Antibody side chains at a hydrophobic surface of an interleukin-17C-like protein

The target is an interleukin-17C-like protein from Syngnathinae, the pipefishes and their relatives, possibly one domain of it: MSRSFDSYVANMSLSPWSYKVSDVASRLPRVISYAHCLTSACLSYPSGGEDATLEVKPIKYQVLVLHRVPNRKPKSNSKKKRMKFRLETETITVGCTCIRHSV

The starting binder is an antibody Fv, with VH and VL each numbered sequentially: VH: QVHLQQSGAELLRPGTSVKMSCKASGYPFTLFAIGWTKQRPGHGLEWIGDIYPGDGKTNYNEKFKGKATLTADKSSSTAYMQFSSLTSEDSAIYYCARGIFASEDAFGMAYWGQGTSVTVSS VL: DIILTQDELSNPVTSGESVSISCRSSKSVLFEDEINLLNWFLQRPGQSPQLLIYLASFRHSGVSDRFSGSGSGTDFTLEISRVKAEDVGVYYCQQSLELPLTFGGGTKLEIK

Backbone model:
Amino acid sequence: MSRSFDSYVANMSLSPWSYKVSDVASRLPRVISYAHCLTSACLSYPSGGEDATLEVKPIKYQVLVLHRVPNRKPKSNSKKKRMKFRLETETITVGCTCIRHSV
Amino acid sequence: QVHLQQSGAELLRPGTSVKMSCKASGYPFTLFAIGWTKQRPGHGLEWIGDIYPGDGKTNYNEKFKGKATLTADKSSSTAYMQFSSLTSEDSAIYYCARGIFASEDAFGMAYWGQGTSVTVSS
Amino acid sequence: DIILTQDELSNPVTSGESVSISCRSSKSVLFEDEINLLNWFLQRPGQSPQLLIYLASFRHSGVSDRFSGSGSGTDFTLEISRVKAEDVGVYYCQQSLELPLTFGGGTKLEIK
């Protein structure tokens, strides 16, 4: 039951973003929401044009996931599951920020 | 570092309301559920409900429907729980906790606040 | 509602020994035939609960490898090896298969 986020902060940011959904059937959690930066340059306030002295950078965060993977060489006991979970991390974008140009 | 800071102890009269807070830091607030749990001496732990701040979706233990109201303020990264019509049975420690995974389904509670003590006295 | 039953430990435990804590569920907590939605917590005296084991067998970050979880379906065990004074407290199991989420009654660990 994933929904669009209330995007007030995302839309009002000088480095705006939208939310997208990652849906991976073999992952727990199956559905992860993440941010997608809408512009490469920061917006100027109050004019709303681009500010060439600043650039947009995504804000990253590592989240815990489990992925279903095949069990290699299951034992002769056929009741053993053919799949198991592997603990992993995924890096997702959680928002966007403005930084000084790195030139 | 994930941290949940809860509001201070409350001493309240029967029939009043209380709203307690849970300020989150160190993680993307909108992407993890926050659950609330009641603990009374001799009664163990009772799950009250949870909220997914991203879209405000809530789940309530039927026992607490109409009693508890869960909300979240994304701009301050703060979850709230309001109790109405307080009785002595509401005297307890209340915990907030962040879910294990970045999901609206909590699957469990990984990081706990320090608890808010509520005392309802006649 | 899913009822989780935890037995009491009959005696305080000697430091350095191993202990097993059981949790029995009134209904299988196996999700999609693969994942047991059963978690373990420790609440030390005067502290908040802390997550030890999630999904029956995965240790939470920072939890000592002296703790291990096992079991499936309805019967679960938390093993604590080389018990230390810091392990004193109440151990709770908790299921996340169905709403309302429910906790076991707790198992108190004391060291003599």

The site is largely hydrophobic. VH CDR-H1 covers target F5 and the strand residues S33, Y61, V63 and V94. CDR-H3 rests against V63, L64 and the target loop bearing L28 and P29. VL reaches target L66, K81 and F85, and forms a salt bridge from its E34 to target R68. Every structure and binding outcome here comes from computation, and none is measured.

We begin with two VH replacements together, Y to F at position 52 in CDR-H2 and A to F at position 102 in CDR-H3. The variant underperforms the starting design in silico by a wide margin. Y52 only grazes target F5 and S33, while A102 sits against V63. With both changed, no reliable pose emerges. A phenyl ring may not fit where a methyl group does, but we cannot separate that from the loss of the tyrosine hydroxyl.

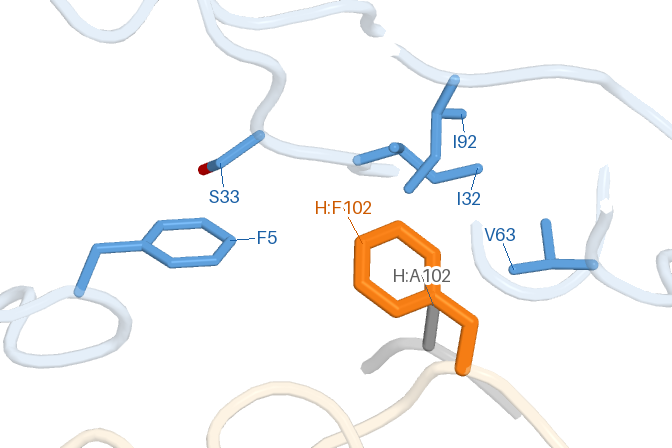
VH A to F at position 102 is shown with target F5, I32, S33, V63 and I92, with the old side chain gray, the new one orange and the target blue. Here and below, any dashes link polar atoms that lie close in one sampled model; some don't hold up in repeat predictions, and the text doesn't count them.

In VL CDR-L2, F to I at position 58 greatly underperforms the start in silico. The phenylalanine lies against target L66, and the isoleucine variant has no dependable placement. Both are hydrophobic, so the reach or flat face of the ring may be what matters.

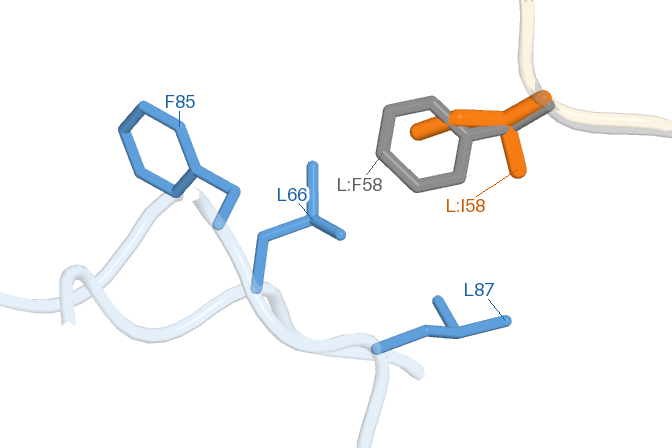
VL F to I at position 58 is laid onto the earlier pose, beside target L66, F85 and L87.

With F to R at VH position 101, the variant falls far below the start in silico. F101, in CDR-H3, nestles among target L28, P29 and L64, whereas arginine leaves the pose uncertain. These nonpolar neighbors probably offer nothing to compensate for burying a charge.

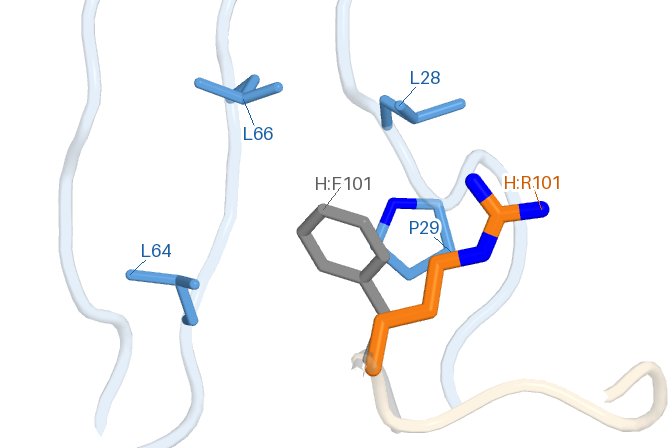
VH F to R at position 101 is overlaid on the earlier pose, with target L28, P29, L64 and L66.

Back at VL position 58, we try F to T, and it underperforms heavily in silico. The ring that meets target L66 gives way to a short, partly polar side chain, and the model cannot settle on a complex. Like isoleucine, threonine branches close to the backbone and may be a poor shape for this surface.

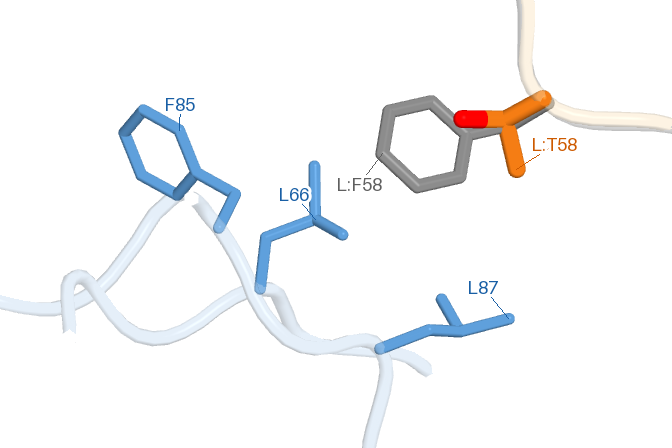
VL F to T at position 58 appears on the earlier pose, near target L66, F85 and L87.

The replacement Y to W at VH position 52 underperforms the start in silico. Tyrosine makes only glancing contact with target F5 and S33, yet tryptophan yields no trustworthy pose. The bigger ring might disturb its surroundings, though such faint contacts explain little.

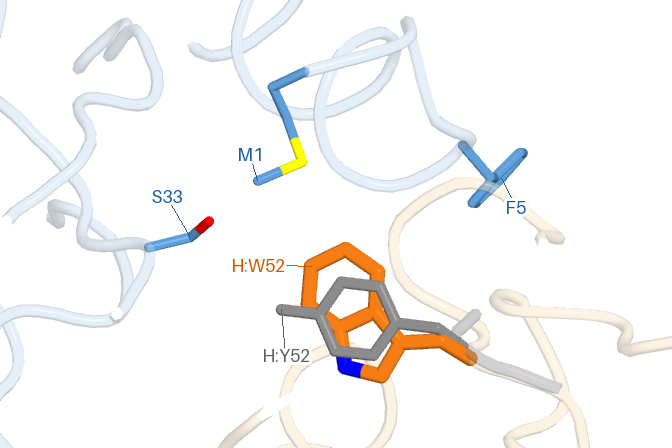
VH Y to W at position 52 is drawn with target M1, F5 and S33.

Next comes T to A at VH position 30, in CDR-H1, which outperforms the start in silico. Threonine presses against target F5, while alanine just brushes F5 and Y19. Elsewhere, VL F31 gains contact with target L28. Trimming a partly polar side chain beside aromatic rings may let the whole Fv settle more comfortably. This becomes the best design so far, and A30 is carried forward.

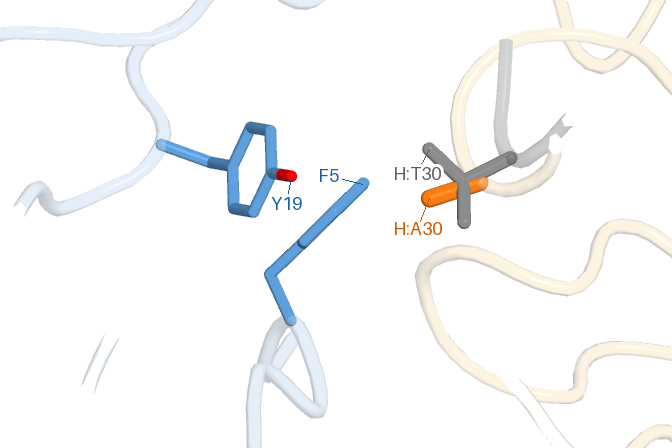
VH T to A at position 30 is shown next to target F5 and Y19.

Now we pair P to M at VH position 28 with F to S at VH position 101. In silico, the pair underperforms the best design so far. Beforehand, P28 in CDR-H1 lies against target Y61 and V94, and F101 against P29 and L64. Afterward, the antibody adopts a different pose. M28 meets target L43 and G49 and makes a backbone hydrogen bond with G48, while S101 hydrogen-bonds to target N11 and touches M12. These new contacts apparently do not make up for the original hydrophobic ones, though we cannot say which replacement drives the move.

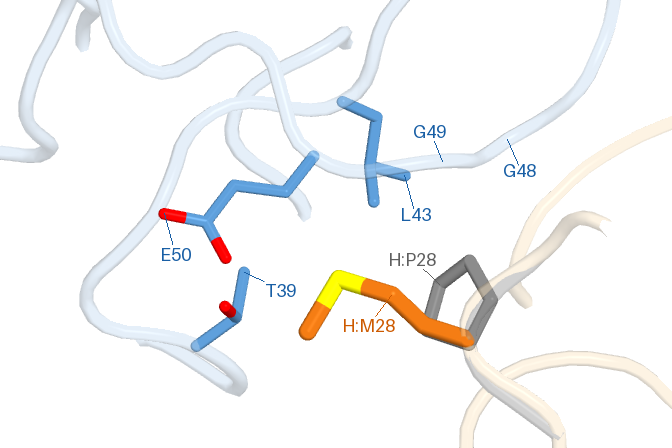
VH P to M at position 28 is shown with the old binder laid onto the new pose, among target T39, L43, G48, G49 and E50.

At VH position 100 in CDR-H3, I to L underperforms the best design so far by a large margin in silico. Isoleucine scarcely reaches target L64, but its isomer leaves the complex without a reliable arrangement. The contacts do not explain this. Perhaps isoleucine helps shape the loop that presents F101.

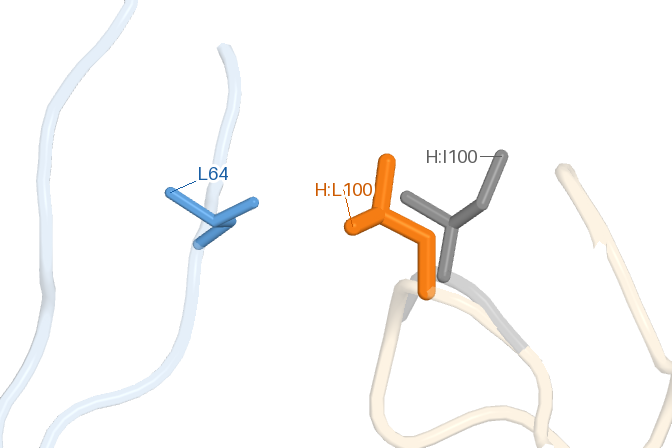
VH I to L at position 100 is superimposed on the earlier pose, beside target L64.

Further along that loop, S to R at VH position 103 fares much worse in silico than the best design so far. Serine fits against target P29, and with arginine no convincing pose is found. A long, charged side chain is plausibly too much for a close approach to this nonpolar loop.

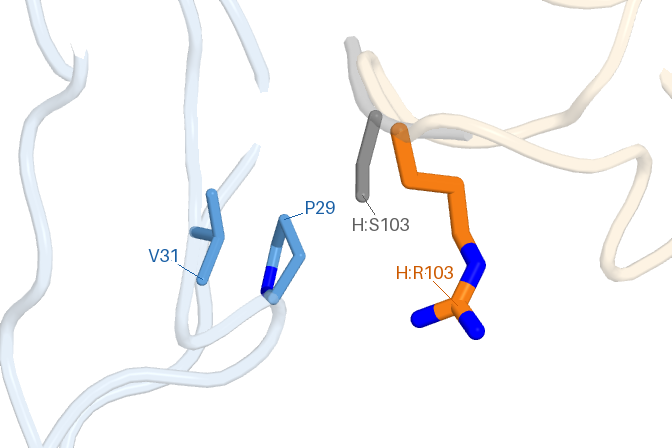
VH S to R at position 103 is placed on the earlier pose, with target P29 and V31.

Returning to VH position 100, I to F underperforms in silico. The light touch of isoleucine on target L64 goes, and the ring finds no lasting target partner. VH D55 gains a salt bridge with target R3, but VL F31 loses target L28 and VL F58 loses L87. Those distant changes suggest that position 100 influences how the rest of the antibody sits.

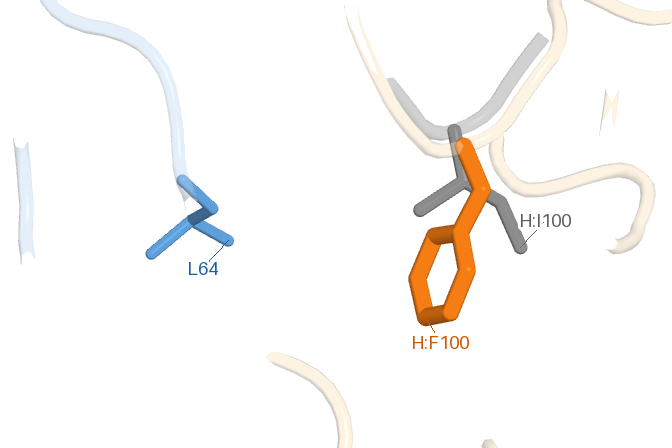
VH I to F at position 100 is drawn alongside target L64.

A variant with F to L at VL position 58 underperforms the best design so far in silico. Here phenylalanine spans target L66 and L87, while leucine only skims L87. The pose shifts, VH Y52 loses target F5, and VL E34 no longer nestles against R68. With isoleucine, threonine and leucine all falling short, the breadth of the aromatic ring seems important.

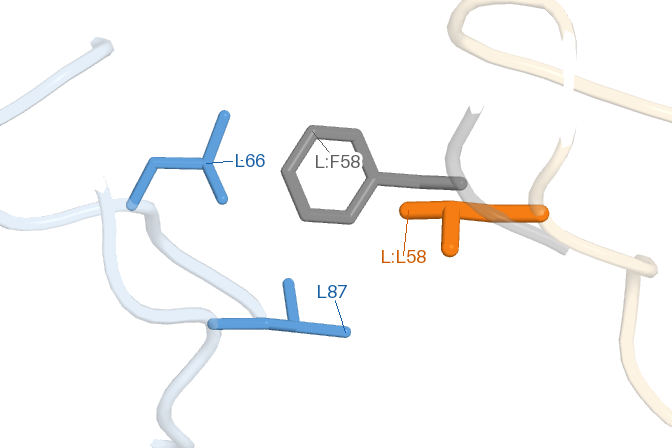
VL F to L at position 58 is shown with target L66 and L87.

We then combine G to L at VH position 54, in CDR-H2, with D to E at VL position 33, in CDR-L1. Together they outperform the best design so far in silico. Glycine lies loosely near target S4, F5 and D6, whereas leucine settles against the ring of Y19. VL D33 grazes target K81, and E33 has no persistent contact. Meanwhile, VH L31 and Y52 both lose target F5. The new hydrophobic contact is a plausible contributor, but neither replacement is tested alone. Both are carried forward with A30.

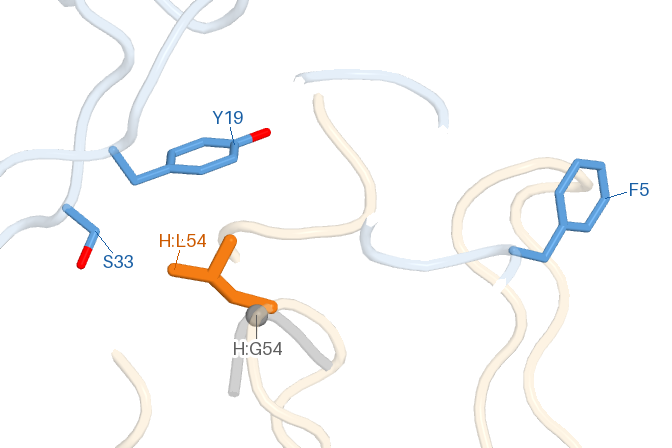
VH G to L at position 54 appears with target F5, Y19 and S33.

On this updated background, I to L at VH position 100 again underperforms severely in silico. Isoleucine still makes only marginal contact with target L64, and leucine again gives no dependable pose. The repeat supports a structural role for isoleucine without proving it.

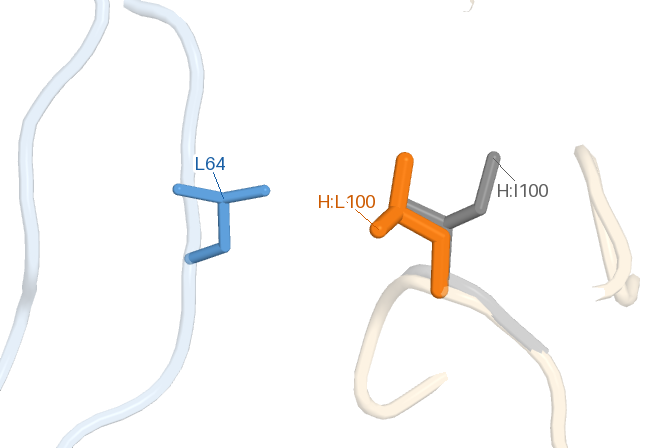
VH I to L at position 100 is laid onto the earlier pose, near target L64.

With F to L at VH position 101, the variant roughly matches the best design so far in silico. Leucine keeps the same target partners, L28, P29 and L64. VL L55 gains target L66, while VH K74 loses D6. Set beside the arginine and serine variants, this suggests that the position needs hydrophobic bulk, aromatic or otherwise. F101 is retained.

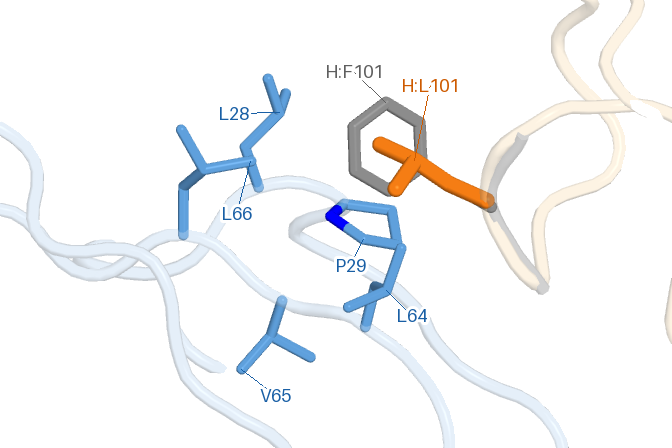
VH F to L at position 101 is shown among target L28, P29, L64, V65 and L66.

In the VL framework, Y to A at position 54 outperforms the best design so far in silico. Tyrosine rests on target L64, and alanine has no steady contact of its own. VH F101, however, gives up target L28 and gains V65 and L66. Removing the tyrosine may make room for F101 to lie along that strand, and the replacement is kept.

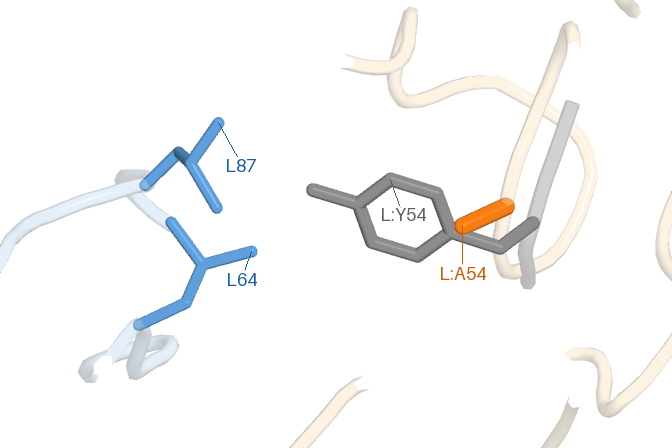
VL Y to A at position 54 is drawn with target L64 and L87.

That variant is the best overall, and it far outperforms the start in silico, with a confidently predicted interface. It carries VH A30 and L54 together with VL E33 and A54: VH: QVHLQQSGAELLRPGTSVKMSCKASGYPFALFAIGWTKQRPGHGLEWIGDIYPLDGKTNYNEKFKGKATLTADKSSSTAYMQFSSLTSEDSAIYYCARGIFASEDAFGMAYWGQGTSVTVSS VL: DIILTQDELSNPVTSGESVSISCRSSKSVLFEEEINLLNWFLQRPGQSPQLLIALASFRHSGVSDRFSGSGSGTDFTLEISRVKAEDVGVYYCQQSLELPLTFGGGTKLEIK

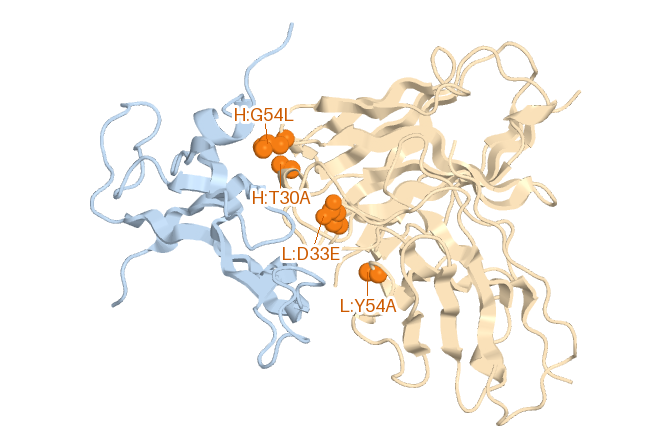
The whole final complex has the target in pale blue and the binder in pale orange, with side chains that differ from the start as orange spheres.

So what does this target want? The predictions favor broad hydrophobic coverage of its strands. VH Y27, P28, L31 and F32 together cover target Y19, S33, Y61, V63 and V94, and VH L54, introduced alongside VL E33, adds to the contact with Y19. VH position 101 needs a sizable nonpolar side chain, phenylalanine or leucine, at target P29 and L64. Around it, small A102 and S103 meet V63 and P29, and F107 meets L28. VL position 58 does best with phenylalanine across target L66 and L87. At the edge, VL I35 touches target F85, and VL E32 and E34 form salt bridges with R68, though none of these three is varied.

The predictions also favor alanine at VH position 30 and VL position 54, and keeping VH I100 and Y52 despite their sparse contacts. They argue against arginine at VH positions 101 and 103, against smaller nonaromatic side chains at VL position 58, and against assuming that a chemically conservative replacement is harmless.